# Mutating a minibinder against a bacterial U32 family peptidase

The target is a bacterial peptidase of the U32 family.

Target sequence: MENKIYIKMDPRDIIYLDNIMEGFDGLGIVSTGNPKTGEVYIHVTPDTRDEVLEILQNFPRPLVYSLDREGRGENSM

Starting binder sequence: QPRSLRDFAAALFRIVRRRVATQARQLRRQVRRGEVSADEAIERLTTTATRLFRKATILIRRLRRALQ

Modelled complex:
């Protein structure tokens, strides 16, 4: 349902992700969750999701990503 | 999971190739419709390819420096 990818990475590396998304029009929009801890997410479309995932899967610096907000699915918060 | 600059570069270049191919198909349709000349279509496609490959190269070089 959501077209978001949730990412945790070194805060110093966020600029490179921004540069990639800016360099290719319509790929995705980076939004900051907590920039001091490296929590960000990317707004994608169904047409660009796989390309963005490919970039993240091949990113040459440590990061983790998830298609789910928390992975547990708590609904009552 | 092994991640290298080479794998990152390959991913970027796959994206560039895909976008250039998409524009080429659009320009071929426009030439068939008489909306664009063949010469103009070639110029536009060449400009796009050069720009996108240059952008990818710049991004790769920046990340290479960060990995040093």
């Amino acid at each position: 349902m959501e077209n978001k990818i949730y990412i945790k990475m070194d805060p110093r590396d966020i600029i490179y992700l921004d540069n990639i998304m800016e360099g290719f029009d319509g790929l995705g929009i980076v939004s900051t969750g907590n920039p001091k801890t490296g929590e960000v997410y990317i707004h994608v479309t169904p047409d660009t999701r796989d390309e963005v995932l490919e970039i993240l899967q091949n990113f040459p610096r440590p990061l983790v990503y998830s298609l789910d907000r928390e992975g547990r699915g708590e609904n009552s918060m | 999971q092994p991640r290298s600059l080479r794998d990152f570069a390959a991913a970027l270049f796959r994206i560039v190739r895909r976008r250039v191919a998409t524009q080429a198909r659009q320009l071929r349709r426009q030439v068939r419709r008489g909306e664009v000349s063949a010469d103009e279509a070639i110029e536009r496609l060449t400009t796009t390819a050069t720009r996108l490959f240059r952008k990818a190269t710049i991004l790769i070089r920046r990340l290479r420096r960060a990995l040093q």

Every structure and binding outcome here comes from computation, not from experimental measurement.

## Trial 1: methionine in place of Leu63

Q: Does a longer, unbranched side chain suit position 63 in the binder's second helix?

A: Methionine comes out ahead in the prediction and is carried forward. It keeps leucine's contacts with target Tyr16 and Pro60 and also reaches target Phe59, perhaps because its flexible chain fits between these rings. Elsewhere, binder Ile15 takes over from Leu12 against target Phe24.

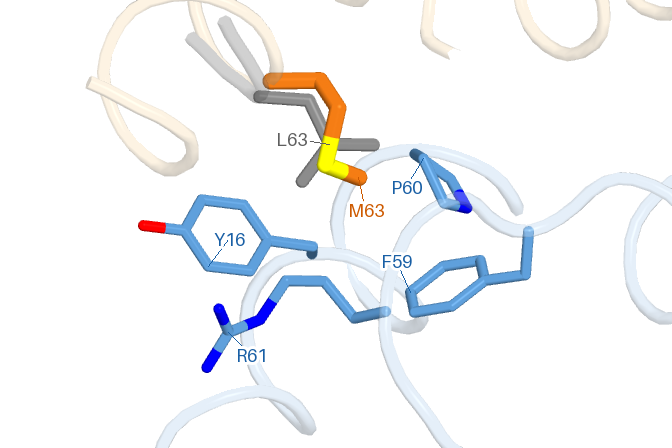
Methionine in place of Leu63 near target Tyr16, Phe59, Pro60 and Arg61, with the old side chain gray, the new one orange and target residues blue. In every panel, a dashed line is a polar contact in that particular model; the text follows the consensus of the predictions, so the two can differ.

## Trial 2: leucine in place of Pro2

Q: What happens when the binder's opening loop trades proline for leucine?

A: The prediction is about level with the best design so far, and Pro2 stays. Proline rests against target Pro60, Arg61 and Pro62, while leucine finds no lasting partner. Binder Ser4 now meets target Pro60, which may compensate.

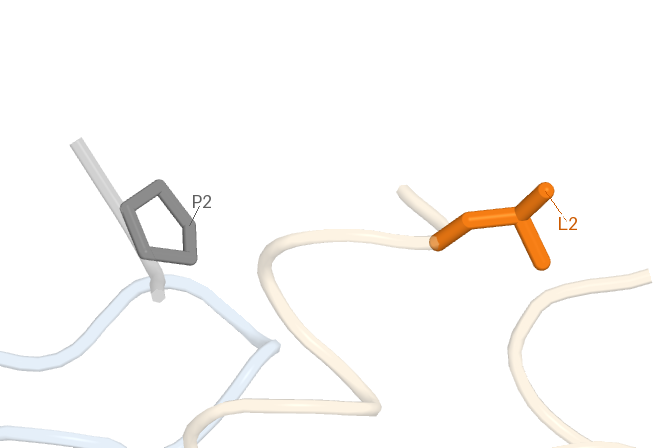
Leucine in place of Pro2, with the old binder overlaid on the new pose and no target residue close enough to draw.

## Trial 3: asparagine in place of Arg3, tryptophan in place of Met63

Q: How does the binder fare with a shorter loop residue and a large aromatic in its second helix?

A: The pair is far inferior by the score and is dropped. Asn3 keeps arginine's contact with target Asn58 and hydrogen bonds to the target backbone at Gln57 and Phe59, but a bond between the two backbones disappears. Trp63 adds target Ile20 and Arg61 to methionine's contacts, so touching more residues need not mean fitting better.

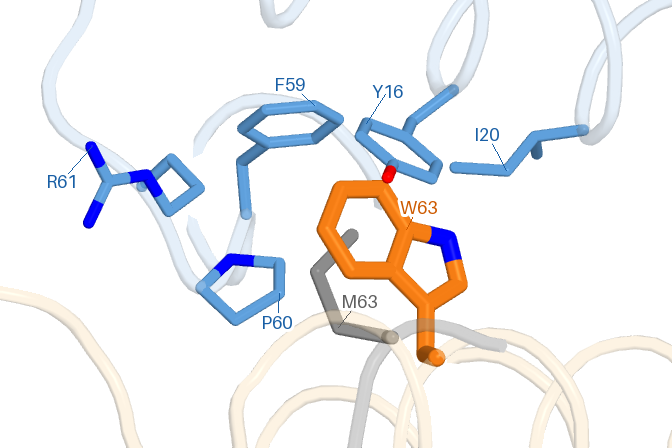
Tryptophan in place of Met63, with target Tyr16, Ile20, Phe59, Pro60 and Arg61.

## Trial 4: asparagine in place of Arg3

Q: What does this loop mutation do alone?

A: It scores about the same as the best design so far and is not kept. Asn3 again bonds to target Gln57 and Phe59, this time preserving the bond between backbones. That points to tryptophan as the likely cause of the previous loss, possibly through crowding.

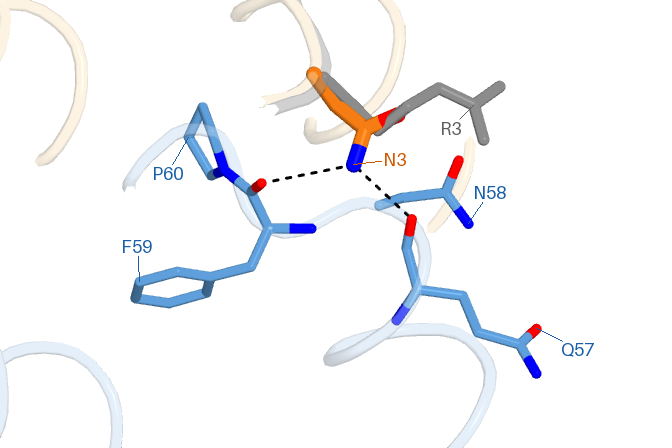
Asparagine in place of Arg3, with target Gln57, Asn58, Phe59 and Pro60.

## Trial 5: serine in place of Ala56

Q: Does an added hydroxyl matter here in the binder's second helix?

A: The score hardly moves, and Ala56 remains. Both side chains only graze target Phe24, and the hydroxyl finds no bonding partner on the target. Binder Lys55 loses its hydrogen bond to target Gly23 without evident cost.

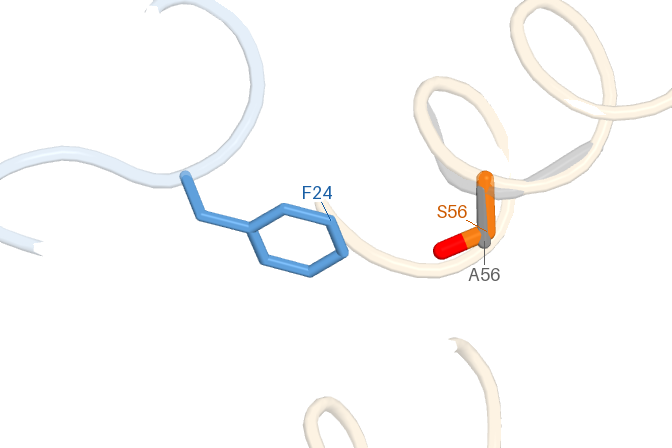
Serine in place of Ala56, beside target Phe24.

## Trial 6: glycine in place of Phe8, glutamate in place of Arg14

Q: What follows from removing a ring and reversing a charge in the binder's first helix?

A: The design comes out far behind in the prediction and is discarded. It has no reliable modelled pose, so only the old contacts offer clues. Phe8 lies against target Ile20, Phe59 and Pro60, and Arg14 forms a salt bridge with target Glu54. Glycine removes that packing surface and may loosen the helix, while glutamate could repel Glu54, but neither can be blamed alone.

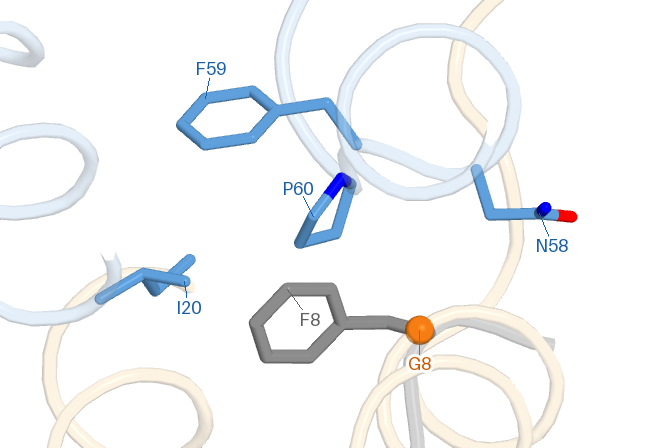
Glycine in place of Phe8, with target Ile20, Asn58, Phe59 and Pro60.

## Trial 7: valine in place of Pro2, arginine in place of Lys55

Q: What if the binder gets a branched loop residue and a different positive side chain in its second helix?

A: The result is roughly a tie, and neither mutation is kept. Val2 gives up proline's contacts with target Pro60, Arg61 and Pro62. Arg55 still touches target Gly23 but lacks lysine's hydrogen bond to its backbone, again suggesting that this bond is dispensable.

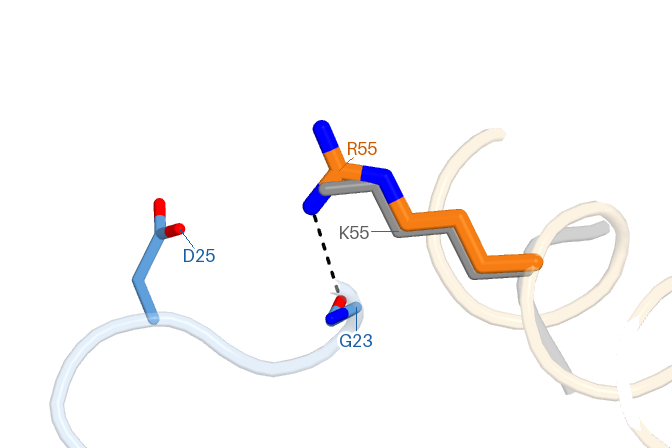
Arginine in place of Lys55, with target Gly23 and Asp25.

## Trial 8: isoleucine in place of Phe8, threonine in place of Ala11

Q: How do two beta-branched residues fare in the binder's first helix?

A: Together they are inferior by the score and are dropped. Ile8 keeps target Ile20 and Pro60 and gains Ile55 and Asn58, but loses Phe59, as does binder Met63. Thr11 stays on target Glu54, adds Ile55 and hydrogen bonds to Asn58, which alanine simply touches. Lost aromatic packing may be responsible, or the low helix preference of both new residues.

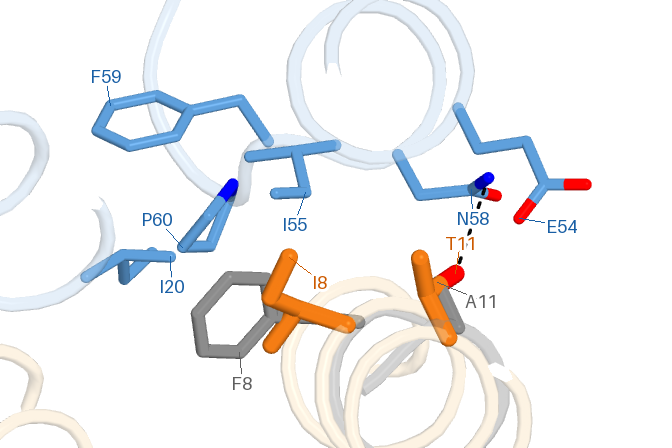
Isoleucine in place of Phe8 and threonine in place of Ala11, with target Ile20, Glu54, Ile55, Asn58, Phe59 and Pro60.

## Trial 9: glutamine in place of Leu52

Q: What does a polar side chain do at this position in the binder's second helix?

A: It leaves the prediction about even, so Leu52 stays. Leucine sits against target Phe24, whereas glutamine only brushes it and Gly23. Binder Leu12 regains contact with that ring, perhaps making up the difference.

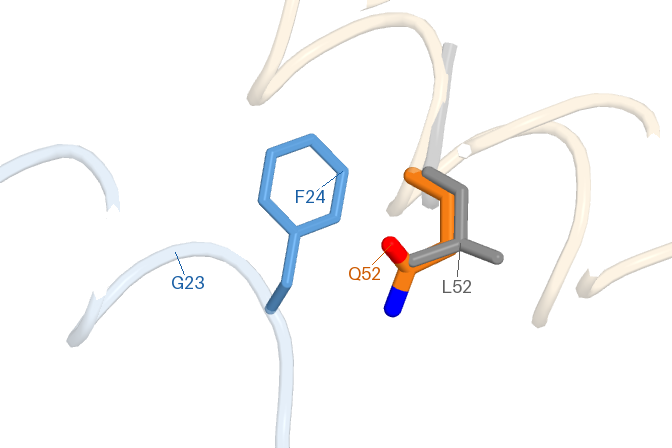
Glutamine in place of Leu52, with target Gly23 and Phe24.

## Trial 10: phenylalanine in place of both Leu12 and Lys55

Q: Does an extra aromatic ring on each binder helix suit the target?

A: The pair comes out behind in the prediction and is not kept. Phe12 presses on target Ile20 and Phe24, which leucine only skims. Phe55 loses lysine's hydrogen bond and spreads across target Asn19, Ile20, Gly23 and Phe24, while binder Leu59 loses target Asn19. The two rings may crowd the same patch.

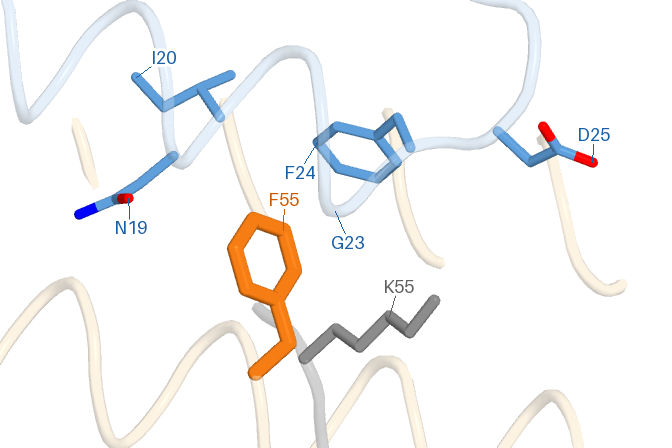
Phenylalanine in place of Lys55, with target Asn19, Ile20, Gly23, Phe24 and Asp25.

## Trial 11: leucine in place of Ala11

Q: What does a larger hydrophobic residue do here in the binder's first helix?

A: By the score it is far inferior, and Ala11 stays. Leucine adds target Ile55 to alanine's contacts with Glu54 and Asn58. However, binder Ile15 loses target Phe24, and binder Leu59 loses target Asn19. The helix probably lies so close to the target here that extra bulk shifts the binder.

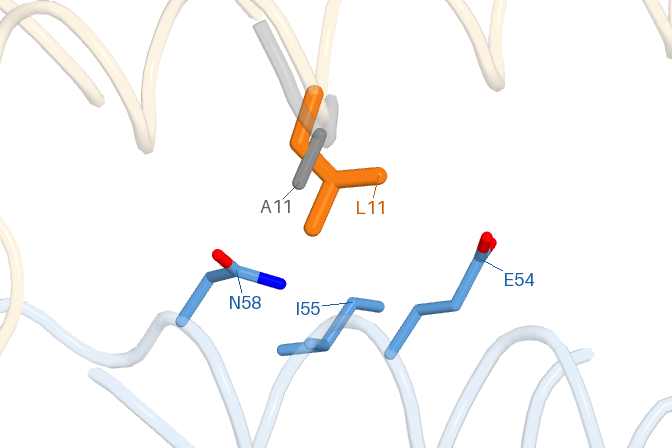
Leucine in place of Ala11, with target Glu54, Ile55 and Asn58.

## Trial 12: alanine in place of Lys55, asparagine in place of Leu59

Q: How do a small residue and a polar one fare on neighboring turns of the binder's second helix?

A: This design is superior by the score, and both mutations join Met63 in the best design so far. Ala55 gives up lysine's hydrogen bond but touches target Phe24 as well as Gly23. Asn59 loses leucine's contact with target Phe24, keeps Asn19 and Ile20, and hydrogen bonds to the Ile20 backbone. Binder Leu12 gains target Phe24, and binder Arg62 gains target Asn19. A closer fit and the new bond may both help, though neither mutation is tested alone.

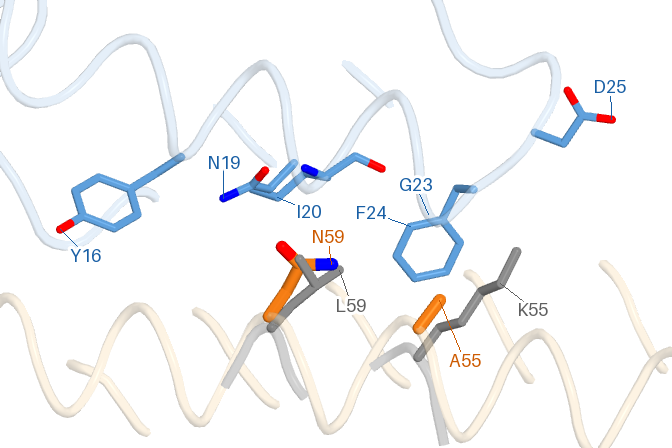
Asparagine in place of Leu59 and alanine in place of Lys55, with target Tyr16, Asn19, Ile20, Gly23, Phe24 and Asp25.

## Trial 13: leucine in place of Pro2, valine in place of Ile15

Q: What happens when leucine in the binder's loop accompanies a shorter side chain in its first helix?

A: The pair scores level with the best design so far and is left aside. Leu2 matches proline's contacts with target Arg61 and Pro62. Val15 still reaches target Phe24, Glu51 and Ile55, so isoleucine's extra carbon seems unnecessary.

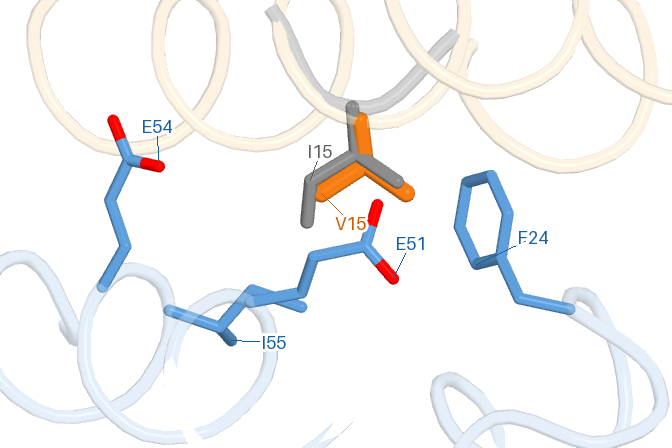
Valine in place of Ile15, with target Phe24, Glu51, Glu54 and Ile55.

## Trial 14: serine in place of Pro2

Q: Does a small polar residue suit the binder's opening loop?

A: It makes little predicted difference, and Pro2 remains. Serine lets go of target Arg61 and Pro62, and binder Arg3 stops packing against target Asn58. These loop contacts appear to contribute little.

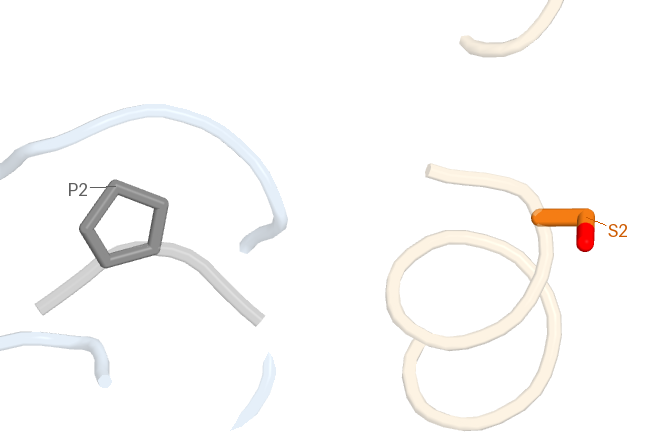
Serine in place of Pro2, with the old binder overlaid on the new pose and no target residue near enough to show.

## Trial 15: glutamate in place of Arg51

Q: What does a charge reversal do in the binder's second helix?

A: The score is essentially unchanged, so Arg51 stays. Arginine only grazes target Asp25, and glutamate has no persistent contact, so there is probably little attraction to lose.

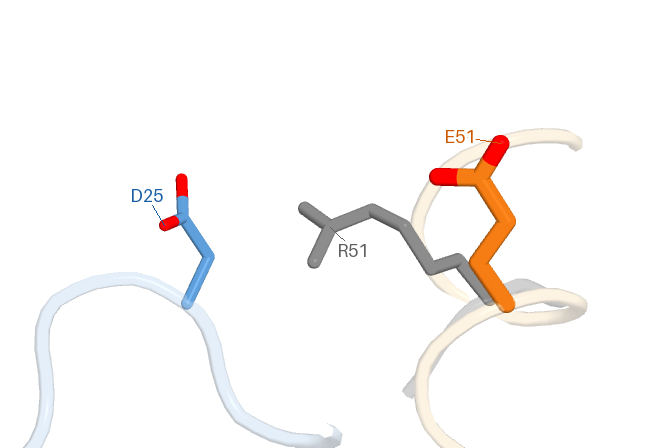
Glutamate in place of Arg51, with target Asp25.

## Trial 16: tyrosine in place of Pro2, isoleucine in place of Leu52

Q: How does the binder respond to an aromatic in its loop and altered branching in its second helix?

A: It comes out neither ahead nor behind, and neither mutation is kept. Tyr2 loses proline's contacts with target Arg61 and Pro62, while Ile52 preserves leucine's hydrophobic contact with target Phe24.

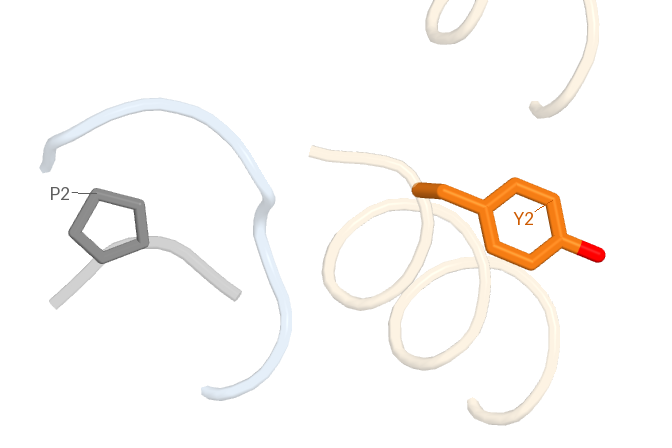
Tyrosine in place of Pro2, with the old binder overlaid on the new pose and no target residue within drawing range.

## Trial 17: lysine in place of Arg14

Q: Does the kind of positive side chain matter here in the binder's first helix?

A: The two are comparable by the score, and Arg14 stays. Lysine keeps the salt bridge with target Glu54 and also lies against that residue, suggesting that either positive group serves.

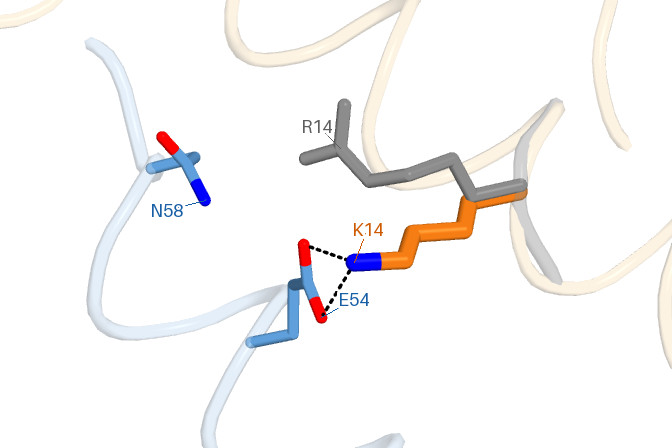
Lysine in place of Arg14, with target Glu54 and Asn58.

## Trial 18: alanine in place of Arg18

Q: What happens when the binder loses a positive charge one turn further along?

A: The prediction stays about level, and the mutation is not kept. Arginine forms salt bridges with target Glu51 and Glu54, and alanine reaches neither. Binder Arg19 and Arg14 also pair with those glutamates, which may make Arg18 redundant.

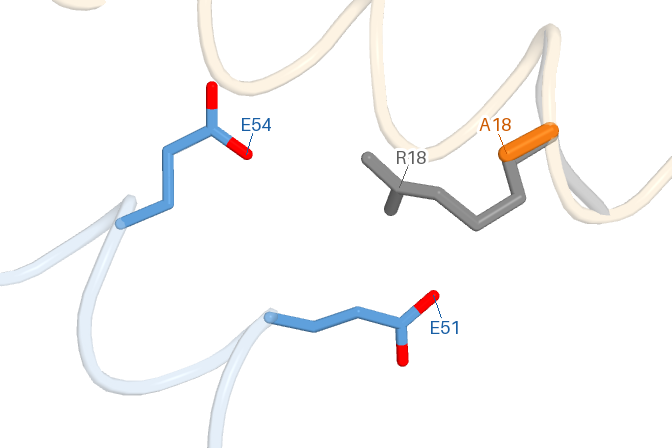
Alanine in place of Arg18, with target Glu51 and Glu54.

## The final design

The best design overall has alanine in place of Lys55, asparagine in place of Leu59 and methionine in place of Leu63. It is far superior to the start by the score, and its interface is predicted with confidence.

Final binder sequence: QPRSLRDFAAALFRIVRRRVATQARQLRRQVRRGEVSADEAIERLTTTATRLFRAATINIRRMRRALQ

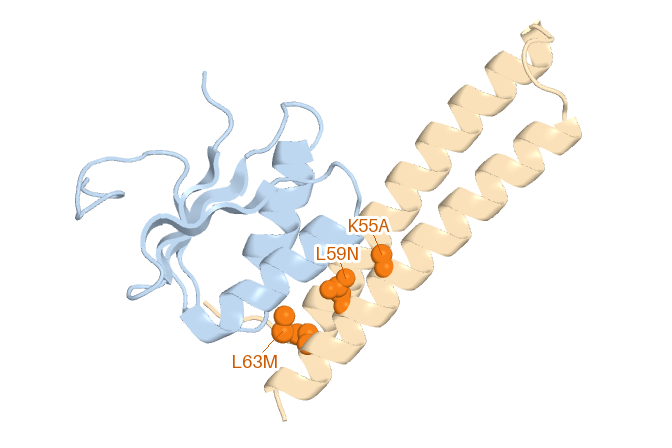
The whole final complex, with the target pale blue, the binder pale orange and side chains that differ from the start as orange spheres.

## What this target wants from a binder

On the binder's first helix, the predictions favor aromatic Phe8 against target Ile20, Phe59 and Pro60, although it is only ever replaced alongside another mutation. Position 11 does best small, as alanine against target Glu54 and Asn58. Hydrophobic binder residues 12, 15 and 16 meet target Phe24, while positive residues at 14 and 19 pair with target Glu54 and Glu51.

On the second helix, they favor flexible Met63 against target Tyr16, Phe59 and Pro60. They also favor small Ala55 beside target Gly23 together with Asn59, which bonds to the backbone of target Ile20.

The mutations tried at binder positions 2, 3, 18, 51, 52 and 56 offer no predicted gain. The predictions argue against bulk where the fit appears close: leucine at 11, probably tryptophan at 63, and paired phenylalanines at 12 and 55. They also disfavor glycine at 8 with glutamate at 14, and isoleucine at 8 with threonine at 11.